A minibinder for a bacterial RNA 2',3'-cyclic phosphodiesterase

An exposed phenylalanine stands out on one strand of the target, a bacterial RNA 2',3'-cyclic phosphodiesterase, in a binding site otherwise rich in arginine and lysine.

Target sequence: MRLFIALPLSDDVEQFLGGIILDLKQKRGRVKWVASKNIHLTMKFLGETDENKVEAIIESIKSVAAKHKSVECTIDRIGGFPNLRRPRVIWAGIEKKEDNINRLEAIASDIEEEMTPLGFEKESRKFKSHLTLGRVKDNRNLYELTKYLENYRLEPKEILFDKIVLFKSTLTPHGPIYRRLCEAELGGFVFE

Starting sequence of the 64-residue binder: MKRRFVSTIRPDGMPMDLYLIESDEGLYIYDLDNHEYFPAKIDSNGRLWRWDADDAEWVYIKDL

Structure prediction before any mutation:
């Protein structure tokens, strides 16, 4: 089964990003926009995983979640990879205040450490704190959208990451289907 | 189990970093920038393709 670990968004943040996506959809361009309920912050790609590992992965995710507080962040910009002139990915960025990024990176690092004994390789690429909004299929008729994004003014949005989720991705001819196999609350009133 | 890192510029000029992954169910890719899995195939000429479900077509990625 194809698995990954991510931090989901709260309903109000999904609605906020959904409104941005609806606005951007009005522009020309071949973009696959992410359904707002599926926007998440990816922590770790697990790849092809044997079903017999799922219980151990869930136990590890619960262990990591118990050690970390929820993380308050701010979404402060819209950006693109590799850039906004010819983007492949359009994303919402988290404000680069050192404390918040360090907390997200600590969660990602602990996930990496917990997954290593289960046979998962550590990711060599740096952690990215970007929320994917859309995936550009090609550059045809993209100018209206990219021009709009260059001048885009985003009202800062305070957000809360409060759980770690294990997702299953099923590949279908009509696209991927995501299923949540586990939801673990970040830190709380019950320690030990 | 077996994964291969691939970095390329597609013919449309779009950059792409991915893992190419072989499984018992077939070949797939994980797009490292989009965080998404796609069905994949390698044709008889050694060309890598990914499935685009929205357009119901194979999209060229790279000569392997």
């Amino acid at each position: 089964m194809r698995l990954f670990i991510a931090l989901p968004l709260s309903d109000d943040v999904e609605q906020f990003l959904g409104g941005i996506i609806l606005d951007l959809k009005q522009k020309r361009g071949r973009v696959k926009w992410v359904a707002s309920k599926n926007i998440h912050l990816t922590m770790k790609f697990l790849g092809e995983t044997d079903e017999n590992k799922v219980e151990a992965i869930i136990e590890s995710i619960k262990s990591v979640a118990a050690k970390h507080k929820s993380v308050e962040c701010t979404i402060d910009r819209i950006g693109g990879f590799p850039n906004l002139r010819r983007p492949r990915v359009i994303w919402a960025g988290i404000e680069k205040k050192e404390d918040n990024i360090n907390r997200l990176e600590a969660i990602a690092s602990d996930i990496e450490e917990e997954m290593t004994p289960l046979g998962f390789e550590k990711e060599s690429r740096k952690f990215k704190s970007h929320l994917t909004l859309g995936r550009v299929k090609d550059n045809r008729n993209l100018y209206e959208l990219t021009k709009y994004l260059e001048n885009y003014r985003l009202e800062p949005k305070e957000i809360l990451f409060d759980k770690i989720v294990l997702f299953k991705s099923t590949l279908t001819p009509h696209g991927p289907i995501y299923r949540r196999l586990c939801e673990a609350e970040l830190g709380g009133f019950v320690f030990e | 189990m077996k994964r291969r890192f691939v970095s390329t510029i597609r013919p449309d000029g779009m950059p792409m970093d991915l893992y190419l992954i072989e499984s018992d169910e077939g070949l797939y890719i994980y797009d490292l920038d989009n965080h998404e899995y796609f069905p994949a195939k390698i044709d008889s000429n050694g060309r890598l393709w990914r499935w685009d479900a929205d357009d119901a077509e194979w999209v060229y990625i790279k000569d392997l």

All structures and outcomes here are inferred from computer predictions, and none is measured. In the starting complex, binder residues Y19, I21, Y30 and Y37 gather around that phenylalanine, F45, while acidic side chains pair with target residues such as R88, R125, R135 and K137. Each mutant is made from and compared with the current lead, initially the starting design.

The replacement P15Q, in the binder's second strand, leaves predicted binding essentially unchanged. Glutamine gives up the proline's contact with target P82 but preserves the backbone hydrogen bond to target R88, which may explain the tolerance. P15 is retained.

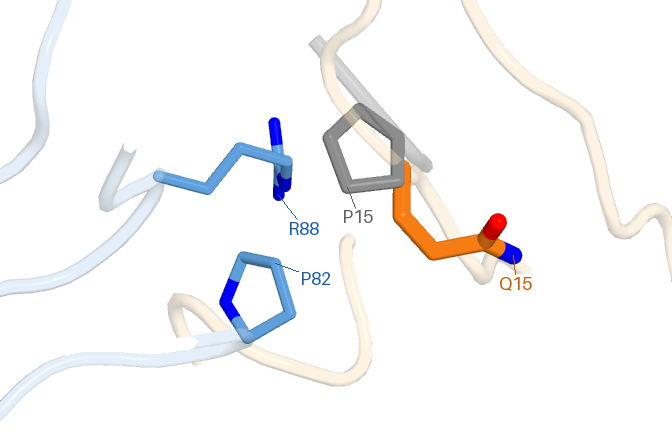
P15Q beside target P82 and R88, with the old side chain in gray, the new one in orange and target residues in blue. Each close-up shows one of several predicted models, with close polar atoms joined by dashes; a bond that most other predictions lack is treated as absent in the text.

With D31S, in the third strand, predicted binding is about the same. The aspartate forms a salt bridge with target R88, which neutral serine cannot do. The mutant cannot be placed reliably, however, so this is weak evidence that the bridge is dispensable. D31 stays.

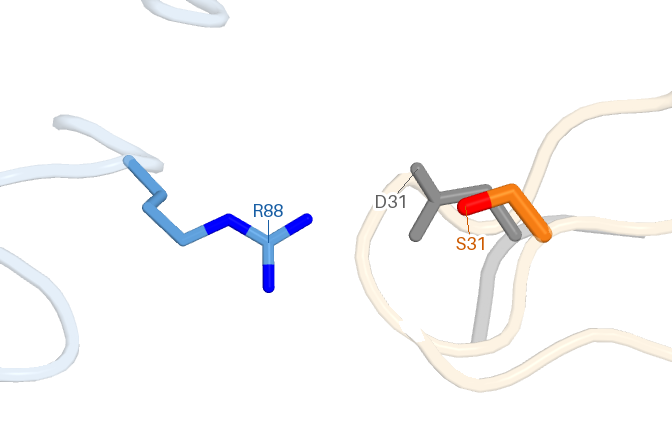
D31S shown with target R88.

The double mutant E22D and Y37E is predicted to bind better. On the fourth strand, Y37 lies against target R2, F45, G47, S169 and L171 and hydrogen bonds to the backbone of L3 and G47. Glutamate still touches R2, F45 and L171, and makes a salt bridge to R2 and a hydrogen bond to S169. Binder position 22, on the second strand, goes from no lasting contact to grazing target E48. Elsewhere, binder R3, R10 and Y19 lose contacts with target E121, K137 and E123, respectively. The new charge pair is a plausible source of the gain, but neither replacement is tested alone. Both enter the current lead.

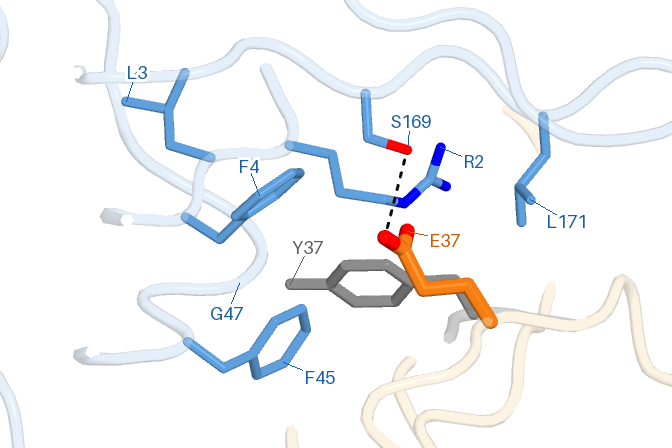
Y37E among target R2, L3, F4, F45, G47, S169 and L171.

Combining L32V with E36R is expected to reduce affinity. The binder's loop residue L32 rests against target R125, and E36, on the fourth strand, forms a salt bridge with target R135. Valine has less reach than leucine, and arginine would bring like charges together. Either could be responsible, and the mutant's placement is too uncertain to tell. Neither is kept.

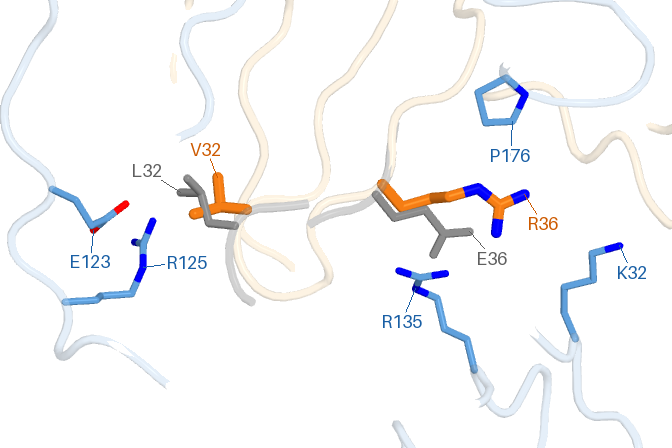
E36R and L32V with target K32, E123, R125, R135 and P176.

L32F on its own reduces predicted binding. No dependable arrangement emerges for this mutant, but a rigid ring may fit less well than leucine along the side chain of target R125. Leucine remains.

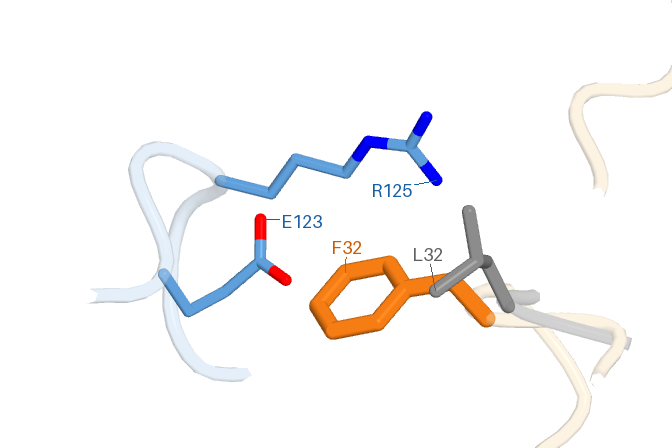
L32F near target E123 and R125.

The fifth-strand mutant W51Y is predicted to bind worse. Tryptophan donates a hydrogen bond to the backbone of target P173. Tyrosine carries its donor in a different place and may not reproduce that geometry, although its modelled position is unreliable. W51 is retained.

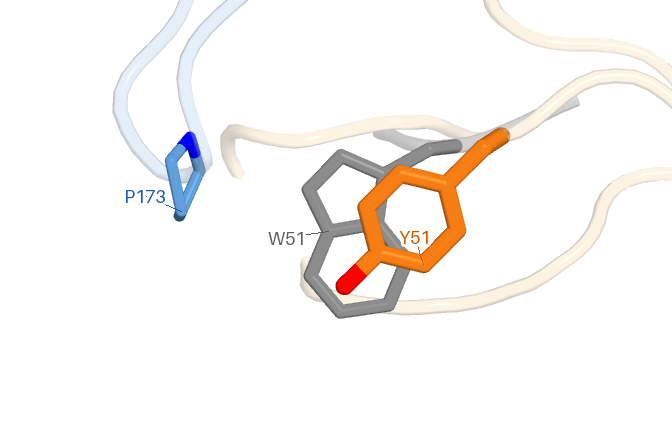
W51Y next to target P173.

With the loop replacement N34A, predicted binding is greatly improved. Asparagine lies against target R135 and makes a backbone hydrogen bond to it, whereas alanine keeps only the packing. Elsewhere, binder R3 settles against target E121 and bonds to its backbone, though this brings it near the like charge of target K44. Binder Y28 loses contacts with target E48, and binder D33 loses its salt bridge to target K128. These exchanges do not clearly explain so large a gain, but a small side chain may let the loop seat more easily. A34 joins the current lead.

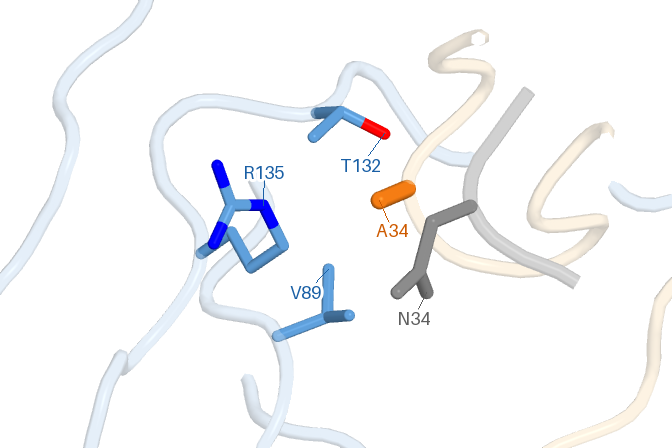
N34A with target V89, T132 and R135.

At the neighboring position, D33Y is expected to reduce affinity sharply. The aspartate touches target F81, forms salt bridges with R88 and R125, and makes a backbone hydrogen bond to T132. Tyrosine preserves only the F81 contact, and binder R3 loses contacts with target E121. Binder residues 34 to 36 gain contacts with target R135, but these apparently cannot make up for removing a negative charge held between arginines. D33 stays.

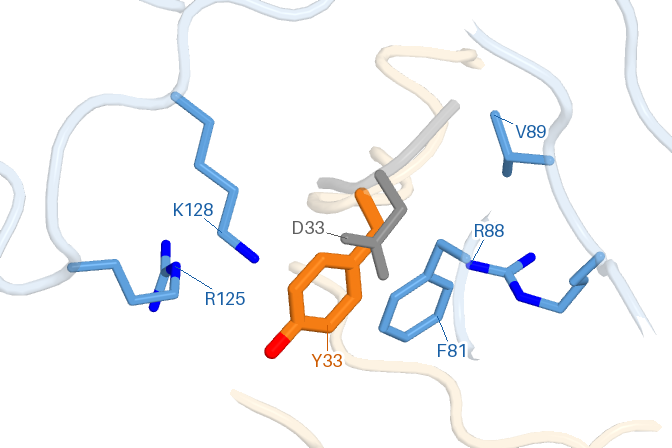
D33Y among target F81, R88, V89, R125 and K128.

R10L, in the first strand, improves predicted binding. The arginine only skims target R88 and K137, and leucine only skims R88, so the benefit may come from removing a positive charge near a positive surface. Binder M14 also gains packing against target P82 and binder E37 recovers its hydrogen bond to target S169, while binder S23 and D24 lose theirs to target E48. L10 is carried forward.

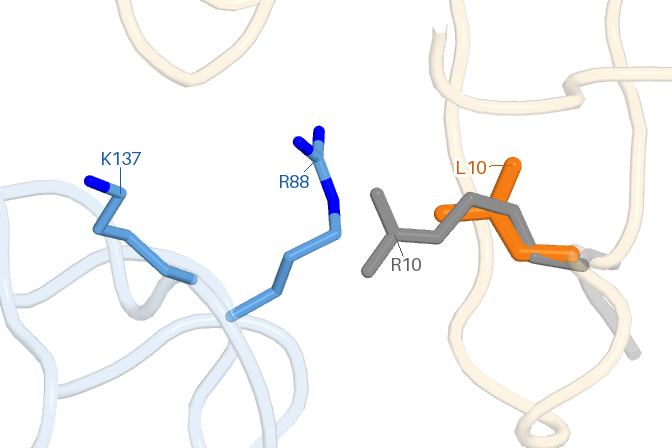
R10L near target R88 and K137.

The mutant pairing P15G with D52S is predicted to bind worse. Glycine keeps the backbone hydrogen bond to target R88 but has no ring to lay against F81 and P82, and neighboring binder M14 slips off target P82 and R86. On the fifth strand, serine abolishes the salt bridge from D52 to target K137. Lost packing, added flexibility and lost charge could all contribute, and their effects cannot be separated here. Both replacements are dropped.

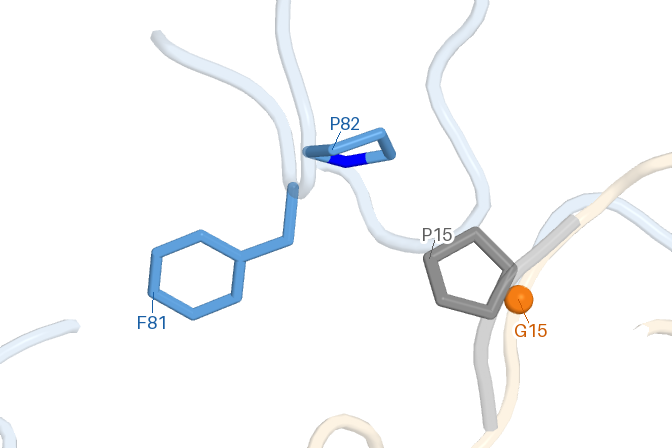
P15G beside target F81 and P82.

P39F, in the fourth strand, strongly reduces predicted binding. Proline merely brushes target L171, and phenylalanine finds no steady partner. The binder shifts on the target, with its R3 leaving target E121 for L46, E48 and F120. Proline may therefore matter more for local shape than for direct contact, or the larger ring may not fit the original arrangement. P39 is retained.

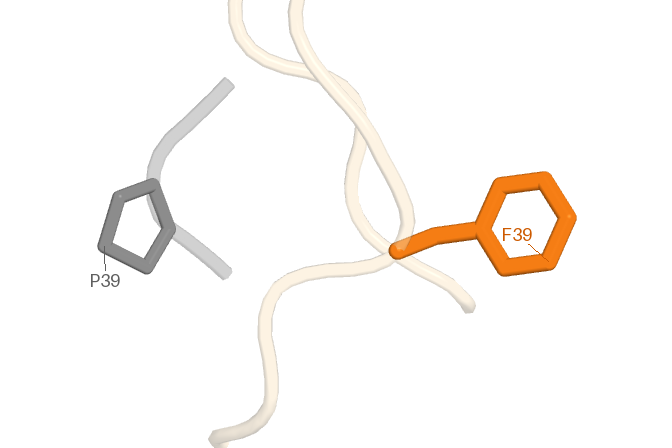
P39F, with the previous binder superimposed on the mutant's pose.

The adjacent replacement F38W is expected to lower affinity considerably. Either ring lies against target R135, so the local contact does not explain the result. Farther away, hydrogen bonds from binder Y19 to target S124 and from binder D33 to target T132 disappear, suggesting that the extra bulk disturbs how the binder sits. F38 remains.

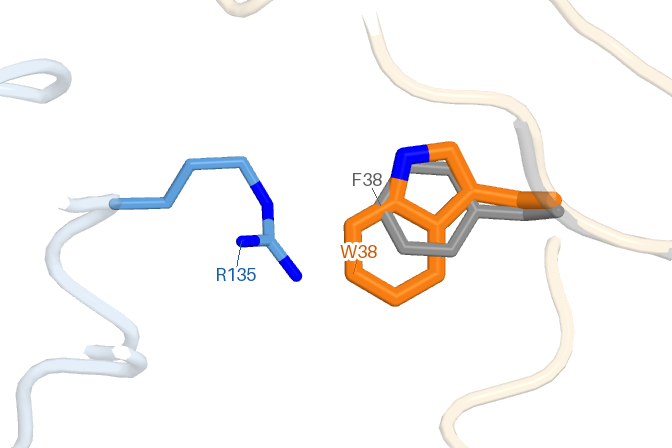
F38W against target R135.

D33Y, now made in the lead that carries L10, is predicted to bind far worse. This time the tyrosine contacts target R88 and R125 as well as F81, but the salt bridges and the backbone bond to T132 are again absent. Binder A53 gains a contact with target H174, while binder F5 loses one with target S124. Aromatic packing against these arginines seems a poor substitute for charge pairing, and the aspartate is kept.

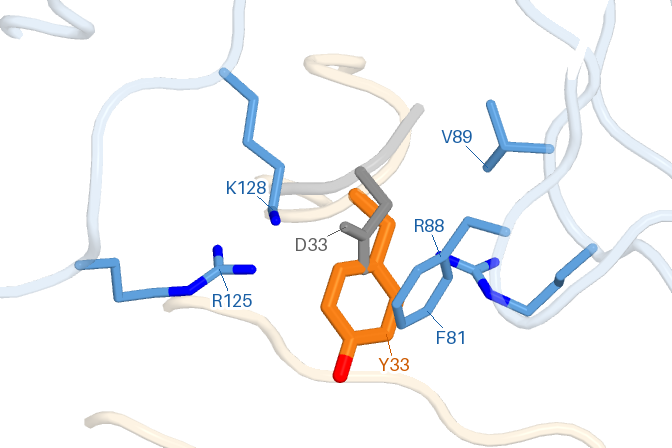
D33Y with target F81, R88, V89, R125 and K128.

For L32Q, predicted binding is greatly reduced. Leucine both lies along target R125 and makes a backbone hydrogen bond to it, whereas glutamine only grazes E123 and R125. Binder D33 and H35 pick up contacts with target H130, while binder R3 and F5 lose contacts with target E121, K122 and S124. Together with L32F and, less directly, the double mutant containing L32V, this suggests that both the shape and the nonpolar character of leucine matter. L32 stays.

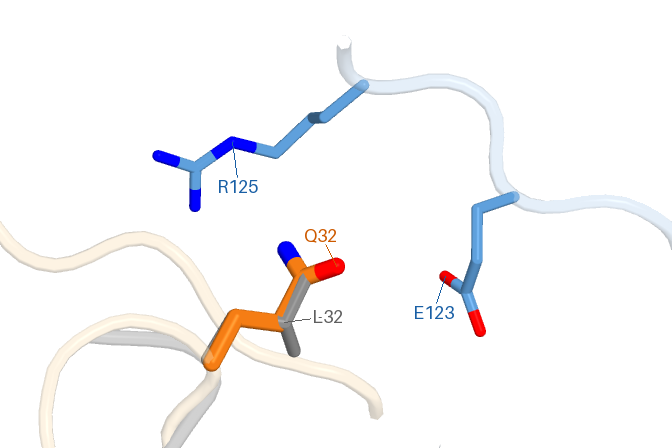
L32Q near target E123 and R125.

Making D17P and D54T together is expected to reduce affinity. On the second strand, proline trades the salt bridge to target R125 for glancing contact with R88 and R125, and it may also distort the strand. At loop position 54, threonine touches target K137 but loses the aspartate's salt bridges to K32 and K137. Each replacement removes a complementary charge, so neither can be singled out, and neither is kept.

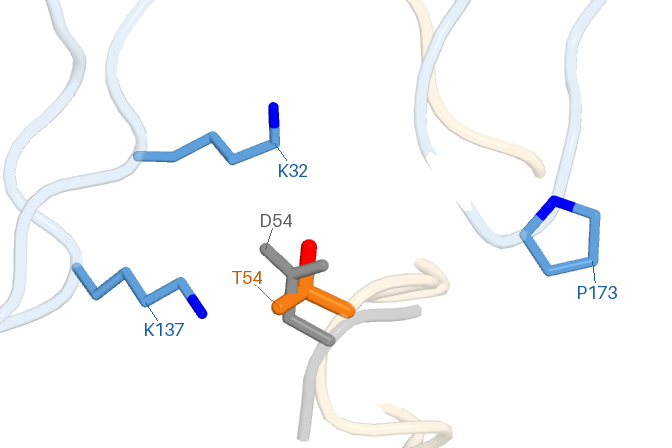
D54T with target K32, K137 and P173.

The best design of the series carries R10L, E22D, N34A and Y37E. Its interface is modelled with confidence, and it is predicted to bind far better than the starting design.

Final sequence: MKRRFVSTILPDGMPMDLYLIDSDEGLYIYDLDAHEEFPAKIDSNGRLWRWDADDAEWVYIKDL

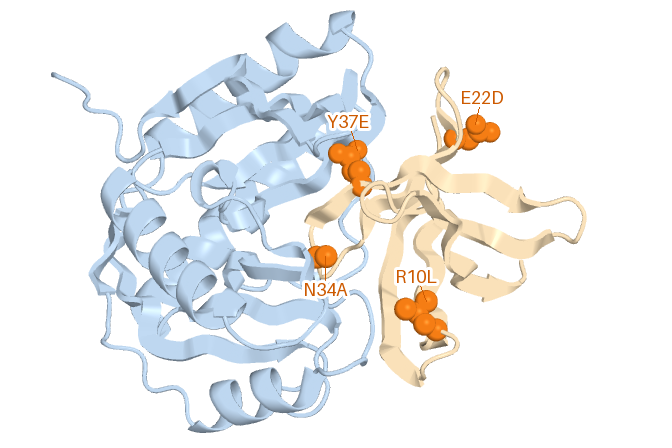
The final complex, with the target in pale blue, the binder in pale orange and side chains that differ from the start as orange spheres.

The predictions favor a binder that meets this basic site with acidic side chains. The clearest case is D33, between target R88 and R125. Binder D17, E36, D52 and D54 pair with target R125, R135, K137 and K32, respectively, and E37 bonds to target S169, although the evidence for these positions comes from double mutants. Nonpolar contacts complete the interface. Binder Y19, I21 and Y30, never varied here, cover target F45, while L32 lies along target R125 and F38 against target R135.

The models also prefer a small alanine at binder position 34, leucine over arginine at 10, proline at 39 and tryptophan at 51. They disfavor exchanging the charge at 33 for an aromatic ring, placing a polar or aromatic side chain at 32, and adding bulk at 38 or 39.